Mutations in a minibinder designed against a Chloroflexota acyl-CoA thioesterase

The starting design was an 82-residue helical minibinder modelled against an acyl-CoA thioesterase from a Chloroflexota bacterium. Nothing was measured in the laboratory, and all structures and outcomes were computed.

Target sequence: MAGQVDPTLFNPELFFHQINLVVRFGDLDALGHVNHTKYLTYMEQGRISYARDILGWEGDLKAIGMILASATVDYLLPLGFGDKFAVMTRCTRLGNKSFDMAYLIQRSDTSPQIEIAATGVTRLVAYAYQQDQTIAIPTAWRERIQAFEPGLKQGA

Starting design: SAEWERLRRRYEDAKRRLEEAKRRGEGTKEQRAELAQTLLQLEFVLKNGEKDFEGEPFGFFAQAKARALAEKAEALLEEIAQ

A model of the two together, with the target as the first chain:
């Protein structure tokens, strides 16, 4: 139900980073709709793009990265074959080692009025791959996120 | 496409004016920082909205958001100029 979207977390006006995708045939289930697990892949694509664009992350898994601690998805409208959609991504919380990202998956094909197909939240933890341990969020990441995201407070 | 190009030009103008304000010490550091944040946000909205499947109408919401960010940037520039 549209009334169950948390407007403080998922206000579309607070999202400034997005990627644009098209549903592929391989994304579909037997009913012709995007398989529910595929939405996690779309969110990952948005998160990686955000990391590259905002954090300056170069994809080198031998240095510093992030690991996924949890994910939640709410499904609101179906996506079907050939649908164009956007994954909008923002950081909503900065802790010491962990941070939360929120996602809107927008089906955008008719008007300025937004159609939200899904919402999601992930908790990520900064990670040093070579040392195999969690680390504090790099200062550079924290500063870049704060420069991009409005009103983001530091906290646990 | 003409609307996206107009929004791009507004962005470039606002960026140039922010750099001028920095050189002249105009406005407060907080005002200039808020403008810088607004322009960074607008940069990413323009980047993704403009390149969405050339010729496609996708991005009506993104265009409205870009317009609002451009208006905000211009309002901040007016405050800085006072």
């Amino acid at each position: 139900m549209a009334g169950q979207v948390d407007p403080t977390l998922f206000n579309p006006e607070l999202f400034f980073h997005q990627i644009n995708l098209v549903v592929r045939f391989g994304d579909l289930d037997a009913l012709g709709h995007v398989n529910h697990t595929k939405y996690l892949t779309y969110m990952e694509q948005g998160r990686i793009s955000y990391a590259r664009d905002i954090l300056g992350w170069e994809g080198d898994l031998k240095a510093i990265g992030m690991i996924l601690a949890s994910a939640t998805v709410d499904y609101l409208l179906p996506l079907g074959f050939g649908d164009k959609f956007a994954v909008m991504t923002r950081c909503t919380r900065l802790g010491n080692k962990s941070f939360d990202m929120a996602y809107l998956i927008q089906r955008s094909d008719t008007s300025p009025q937004i159609e939200i197909a899904a919402t999601g939240v992930t908790r990520l933890v900064a990670y040093a791959y070579q040392q195999d341990q969690t680390i504090a969020i790099p200062t550079a990441w924290r500063e870049r996120i704060q420069a991009f995201e409005p009103g983001l407070k530091q906290g646990a | 496409s003409a609307e996206w190009e107009r929004l791009r030009r507004r962005y470039e103008d606002a960026k140039r004016r922010l750099e001028e304000a920095k050189r002249r010490g105009e406005g407060t550091k907080e005002q200039r920082a808020e403008l810088a944040q607004t322009l960074l946000q607008l940069e990413f909205v323009l980047k993704n909205g403009e390149k969405d499947f050339e010729g496609e109408p996708f991005g009506f919401f993104a265009q409205a958001k870009a317009r609002a960010l451009a208006e905000k940037a211009e309002a901040l520039l007016e405050e800085i100029a006072q």

The binder's second helix carried Gln37, Leu40, Gln41, Phe44, Val45, Lys47 and Asn48 across a target surface that included Phe16, Gln18, Asp53, Ile54 and Gln146 to Glu149. Phe53, in the following loop, and Phe58, in the third helix, lay against the target strands bearing Asn20 and Lys84. Further along that helix, Phe60, Phe61, Lys65 and Leu69 met the target's loops.

Design 1. Introducing p.Leu40Val+p.Phe61Lys into the starting design was predicted to loosen its grip considerably. At helix position 40, the shorter valine kept target Phe148 but no longer reached Ala147. Phe61 had rested against target Pro12 and Ile114, whereas lysine only grazed Ser111 and Pro112. Both mutations gave up hydrophobic contact, so either could have been responsible.

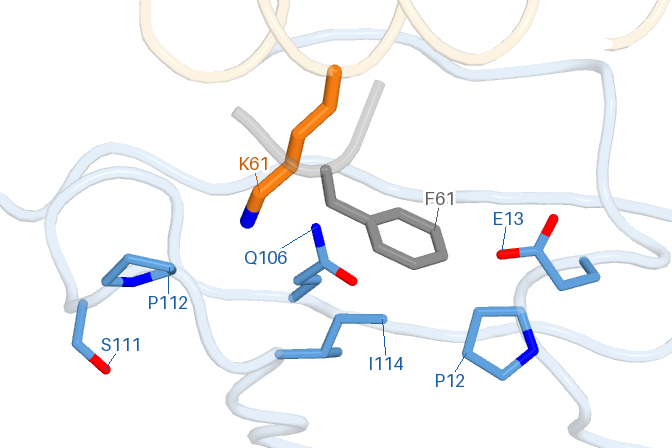
Position 61 in p.Phe61Lys, with the old side chain gray, the new one orange, and target residues including Pro12, Pro112 and Ile114 blue. In every panel, a dashed line is a polar contact in that particular model; the text follows the consensus of the predictions, so the two can differ.

Design 2. The prediction for p.Gln41Trp was much weaker binding. Tryptophan preserved the glutamine's contacts with target Phe16 and Phe148, including the hydrogen bond to the Phe148 backbone, and added Pro150. One helical turn away, however, binder Gln37 lost its hydrogen bonds to the backbone of target Gln146 and Glu149. The large ring may have disturbed this neighbour.

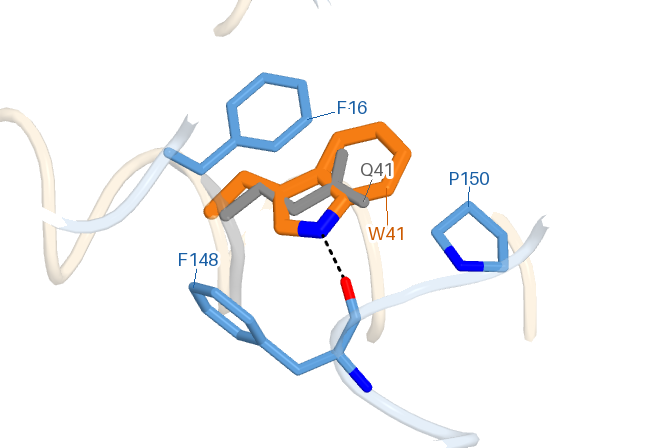
The p.Gln41Trp site with target Phe16, Phe148 and Pro150.

Design 3. For the p.Gln37Asn+p.Phe58Trp variant, predicted affinity fell sharply. Gln37 had hydrogen-bonded to the backbone of target Gln146, Ala147 and Glu149; asparagine, one methylene shorter, merely touched Ala147. Trp58 retained the phenylalanine's contacts and added target Asp109. The lost bonds were the likelier cause, although the mutations were not separated.

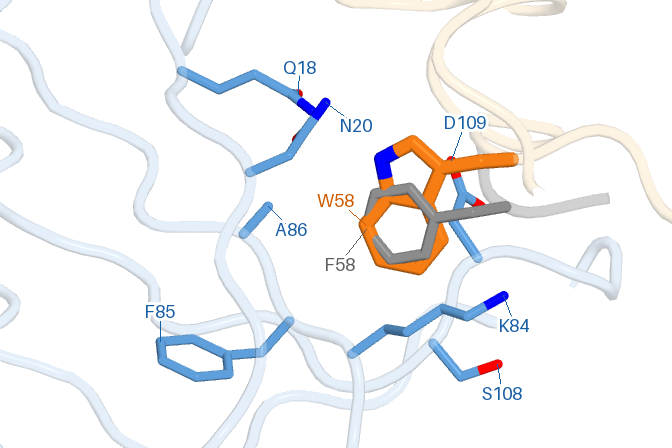
The p.Phe58Trp site with target residues including Asn20, Phe85 and Asp109.

Design 4. With p.Asn48Arg+p.Phe60Leu, the binder was expected to bind less well. Arginine still bonded to the backbone of target Gln18, and gained a hydrogen bond to target Ser49 and a salt bridge to target Asp53. It lacked the asparagine's close fit against Gln18 and its main-chain bond to Asn20. Leu60 made no lasting contact where phenylalanine had met target Ser111 and Pro112. The new polar contacts apparently did not offset these losses.

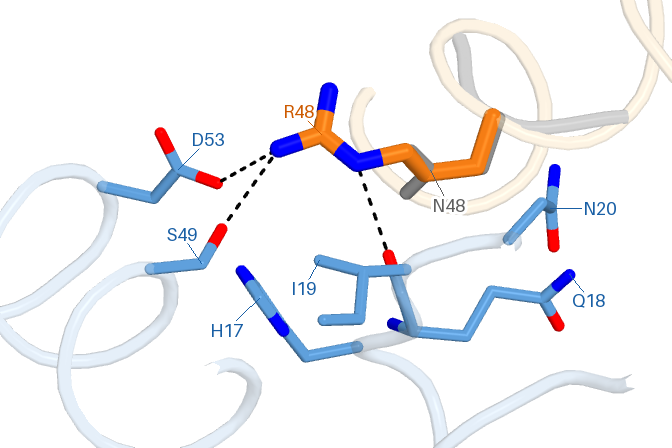
The p.Asn48Arg site with target residues including Gln18, Asn20, Ser49 and Asp53.

Design 5. Adding p.Gln41Ile+p.Phe58Ile greatly weakened the modelled grip. Ile41 reached target Pro150, but its hydrocarbon side chain could not hydrogen-bond to the Phe148 backbone. Ile58 kept target Phe85, Ala86 and Ser108 while losing Asn20 and Lys84. Binder Gln37 also lost its bond to target Glu149, and binder Lys47 its salt bridge, suggesting a less well seated second helix.

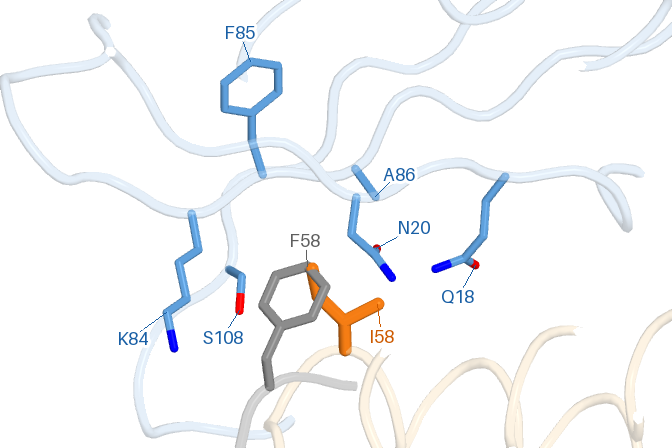
The p.Phe58Ile site with target residues including Phe85, Ala86 and Ser108.

Design 6. The prediction for p.Phe53Met+p.Phe58Leu was stronger binding. In the binder's loop, methionine kept target Asn20 and Lys84 but released Leu21 and Val22. Leu58 kept target Phe85 and exchanged the ring's other partners for Gln106 and Ile114. Binder Glu56 and Pro57 came into contact with target Lys84 and Ser108, respectively. Smaller, flexible side chains may have let this segment settle against the strands, though neither mutation could be credited alone. Both were carried forward as the best design so far.

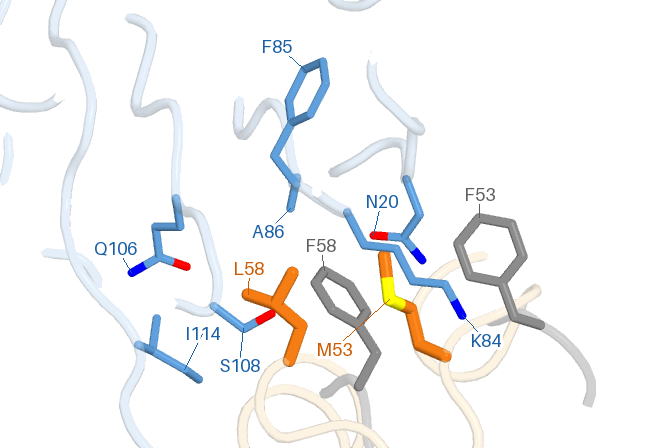
The p.Phe53Met and p.Phe58Leu sites with target residues including Asn20, Lys84, Phe85, Gln106 and Ile114.

Design 7. For p.Lys65Trp, predicted affinity dropped far below that of the best design so far. From the third helix, lysine had donated hydrogen bonds to the backbone of target Pro12 and Phe15. The variant could not be placed reliably, so its contacts were unknown. A rigid indole was probably a poor substitute for an amine on a long, flexible chain.

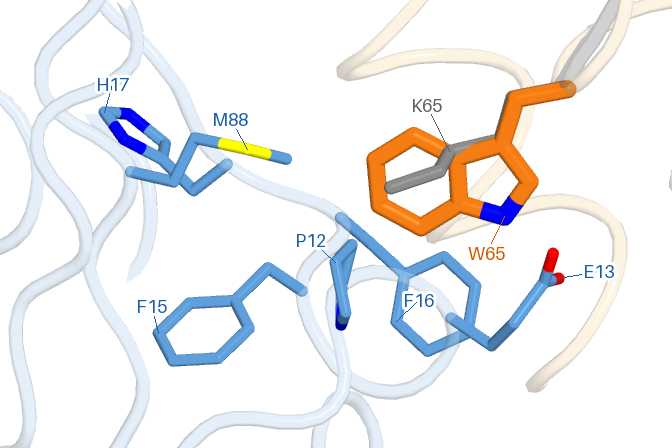
The p.Lys65Trp variant laid onto the earlier design's pose, with target residues including Pro12, Phe15 and Phe16.

Design 8. The mutations p.Asn48Arg+p.Asp52Glu made the binder a weaker predicted partner. Arg48 again traded the asparagine's fit against target Gln18 and its main-chain bond to Asn20 for target Ser49 and Asp53. In the loop, Asp52 had only brushed target Lys84, while glutamate hydrogen-bonded to Asn20. Binder Met53 and Glu56 lost their close contact with target Lys84. Arginine had now featured in two weaker designs, which cast suspicion on it without isolating its effect.

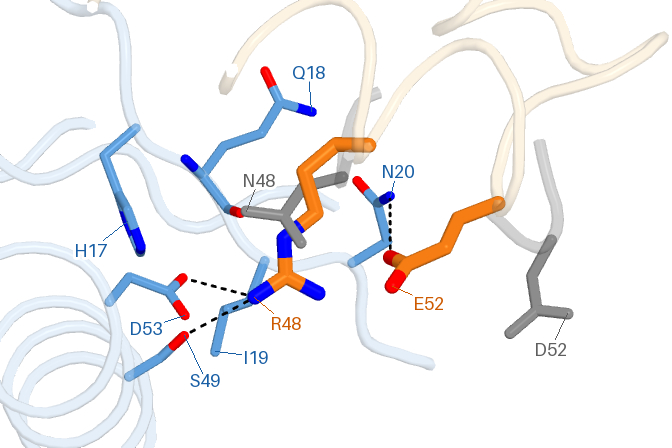
The p.Asn48Arg site with target residues including Gln18, Ser49 and Asp53.

Design 9. Placing p.Lys51Asp in the best design so far loosened its predicted grip. The loop lysine had bonded to target Asn20 through its main chain, and aspartate also hydrogen-bonded to Asn20. The contacts did not explain the decline, although the charge reversal might have affected the loop's shape.

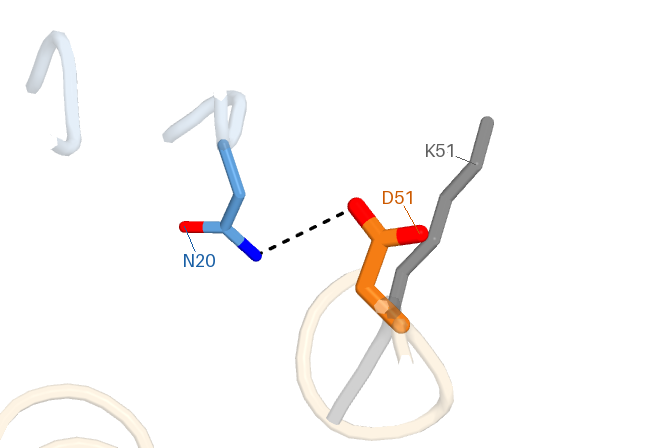
The p.Lys51Asp site with target Asn20.

Design 10. Binding was predicted to be sharply down with p.Leu40Ile. Isoleucine touched target Ala147 and Phe148 just as leucine had, and the only contact lost was a distant one, between binder Leu58 and target Ile114. This hardly accounted for so large an effect. Branching at the beta carbon, shared with the valine of design 1, may have suited this helical position poorly.

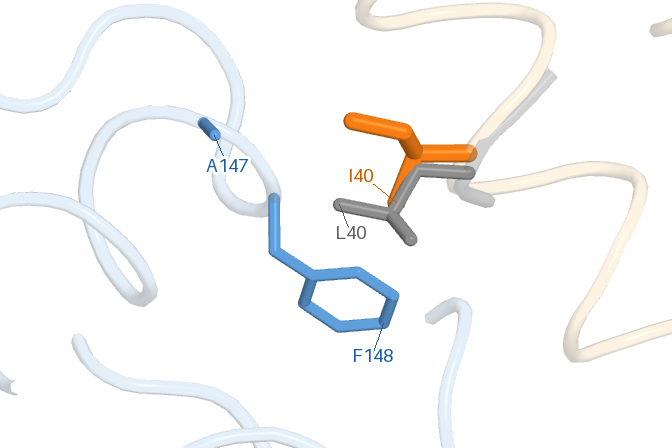
The p.Leu40Ile site with target Ala147 and Phe148.

Design 11. For the p.Lys47Phe variant, computed affinity fell steeply. Lys47, on the second helix, had formed a salt bridge with target Asp53, which an uncharged ring could not replace. No dependable binding arrangement emerged, so the importance of that charge pair was an inference.

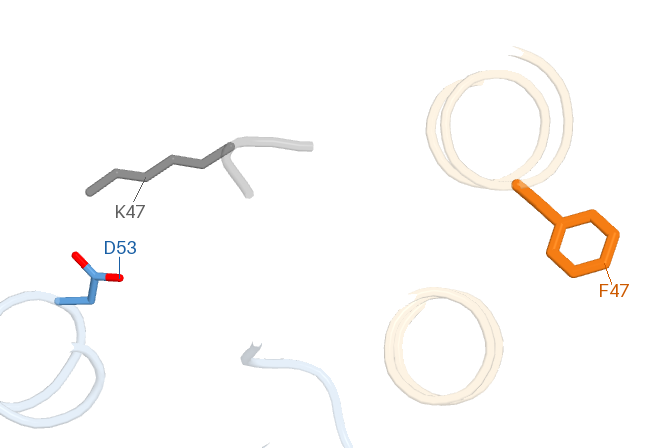
The p.Lys47Phe variant laid onto the earlier design's pose, with target Asp53.

Design 12. With p.Phe44Tyr, the binder was expected to bind far less well. Phe44 had sat against target Asp53, Ile54 and Phe148, and tyrosine lost Ile54. Its hydroxyl gained no hydrogen bond, suggesting that a polar tip was costly in this largely hydrophobic patch.

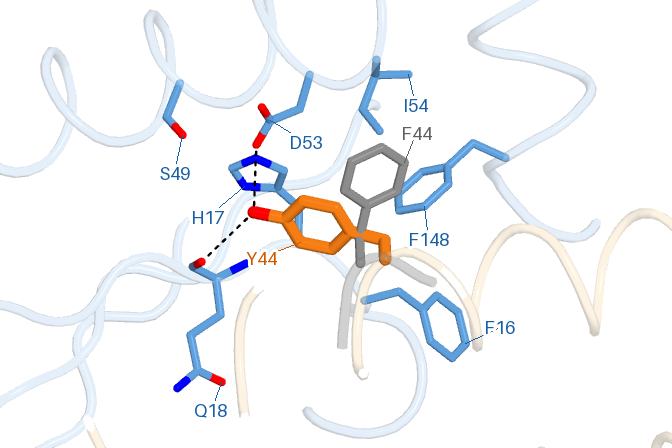
The p.Phe44Tyr site with target residues including Asp53, Ile54 and Phe148.

Design 13. Introducing p.Gln37Tyr greatly reduced the predicted hold on the target. Glutamine had touched target Phe148 and bonded to the backbone of Gln146, Ala147 and Glu149. The variant's position on the target was uncertain. Together with design 3, this suggested that the site needed both the amide and the reach of glutamine.

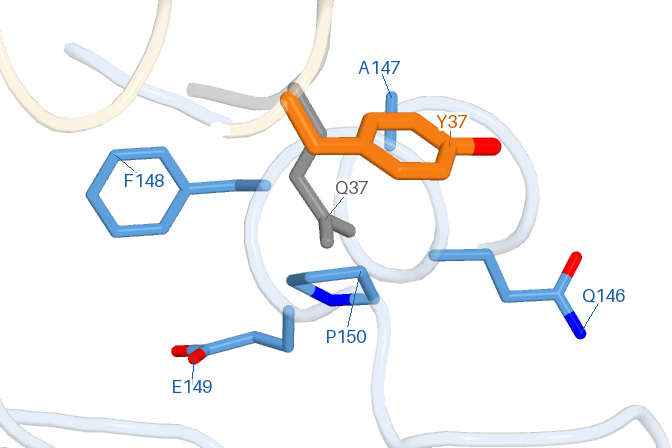
The p.Gln37Tyr site with target Gln146 to Pro150.

Design 14. The prediction for p.Glu56His was tighter binding. The loop glutamate had lain against target Lys84 and formed a salt bridge with it. Histidine kept the contact without the bridge, and binder Asp52 gained a main-chain hydrogen bond to the same lysine. A better seated loop may have outweighed the charge pair, since exposed salt bridges often contribute little. The mutation was retained in the best design so far.

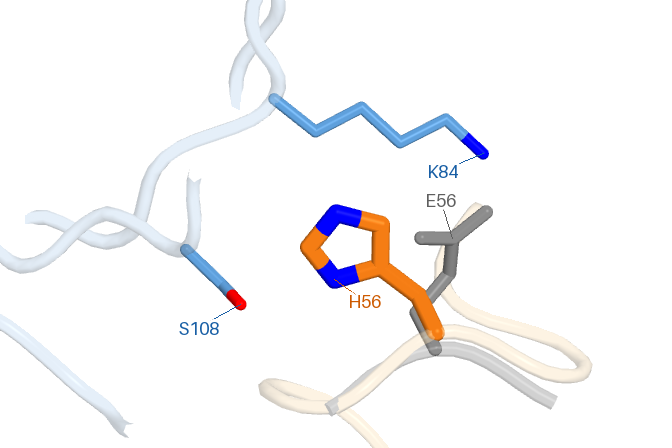
The p.Glu56His site with target Lys84 and Ser108.

Design 15. For p.Gln37Tyr+p.Leu69Val, predicted affinity fell far below that of the new best design. The mutations removed the amide that bonded to the target backbone around Ala147 and shortened a third-helix leucine that touched target Phe16. No trustworthy arrangement was found. Tyr37 alone had behaved similarly in design 13, so the effect of Val69 remained unknown.

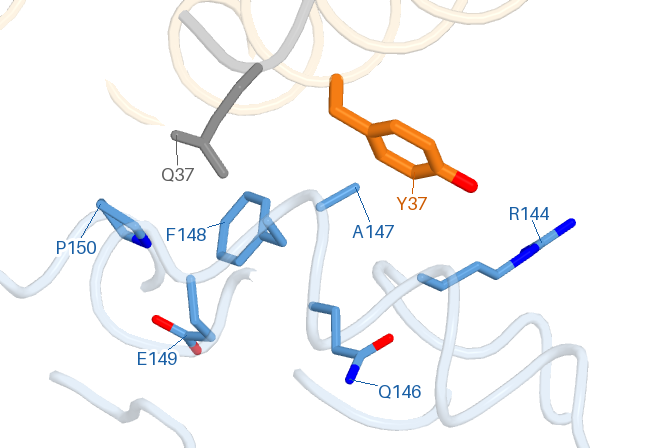
The p.Gln37Tyr site with target residues including Gln146, Ala147 and Glu149.

Design 16. The mutation p.Gln41Lys made the binder a much poorer predicted partner. Lysine kept target Phe16 and reached Pro150, but lost both the contact and the hydrogen bond with Phe148. Binder Gln37 again lost its bonds to target Gln146 and Glu149. Every replacement at position 41 had touched Pro150 and coincided with lost Gln37 bonding, suggesting that the glutamines worked as a pair.

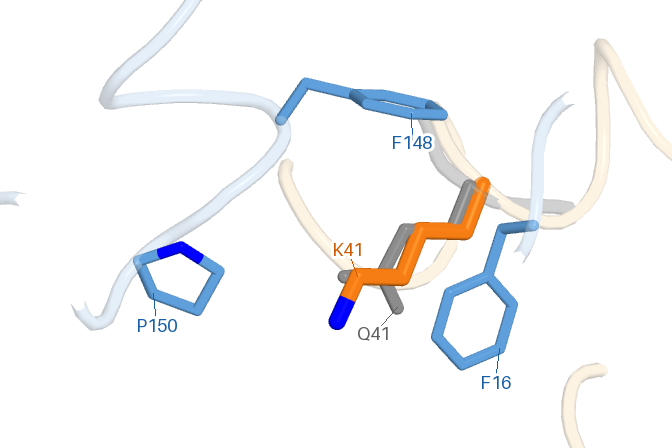
The p.Gln41Lys site with target Phe16, Phe148 and Pro150.

Design 17. Adding p.Leu58Pro severely loosened the modelled grip. Leucine had nestled against target Phe85, Gln106, Arg107 and Ile114, whereas proline kept no consistent contact. The binder shifted, and its Asn48 and Gly49 lost their main-chain bonds to target Asn20. Proline's short reach and constrained backbone may both have unsettled the start of the third helix.

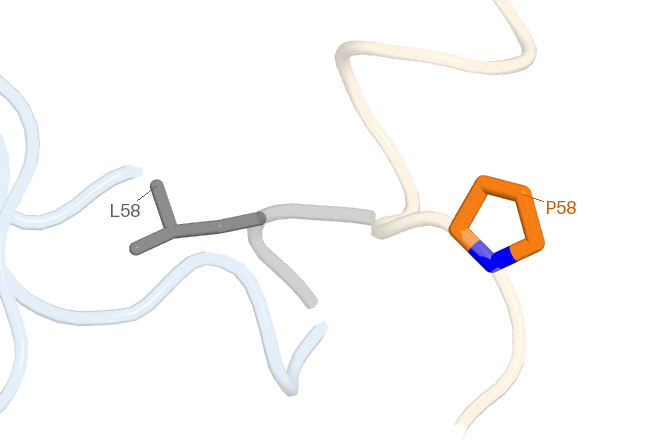
The p.Leu58Pro site, with the old binder laid onto the new pose and no target residue close enough to draw.

The best design overall was design 14, carrying p.Phe53Met+p.Glu56His+p.Phe58Leu. It was predicted to bind far better than the starting design, and its interface was modelled with confidence.

Final design: SAEWERLRRRYEDAKRRLEEAKRRGEGTKEQRAELAQTLLQLEFVLKNGEKDMEGHPLGFFAQAKARALAEKAEALLEEIAQ

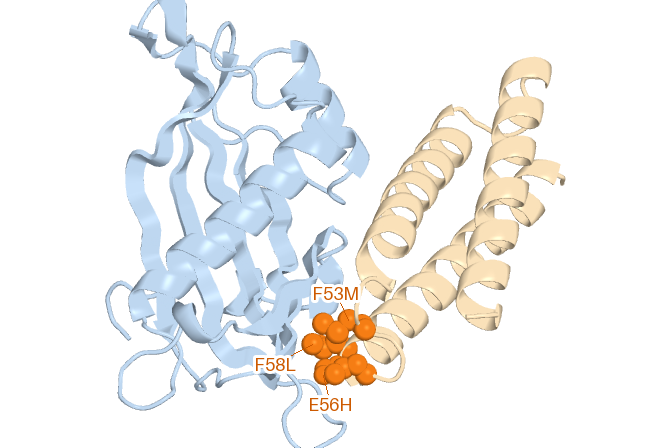
The final complex, with the target pale blue, the binder pale orange and side chains differing from the start as orange spheres.

Against this target, the predictions favored a closely fitted second helix. It called for glutamines at binder positions 37 and 41 to bond with the target backbone from Gln146 to Glu149, Leu40 and Phe44 to cover the patch around target Phe148, and a positive Lys47 opposite target Asp53. A compact Asn48 appeared preferable to arginine. In the third helix, Lys65 was favored for bonding to the backbone of target Pro12 and Phe15.

The predicted gains lay in and just beyond the loop facing target Asn20, Lys84 and Phe85, with binder Met53 and Leu58 together and His56 in place of glutamate. The predictions argued against aromatic replacements at binder positions 37, 41, 47 and 65, lysine at 41, beta branching at 40, a hydroxyl on the ring at 44, aspartate at 51 and proline at 58. Preserving backbone hydrogen bonds and side-chain fit appeared to matter more than adding bulk or salt bridges.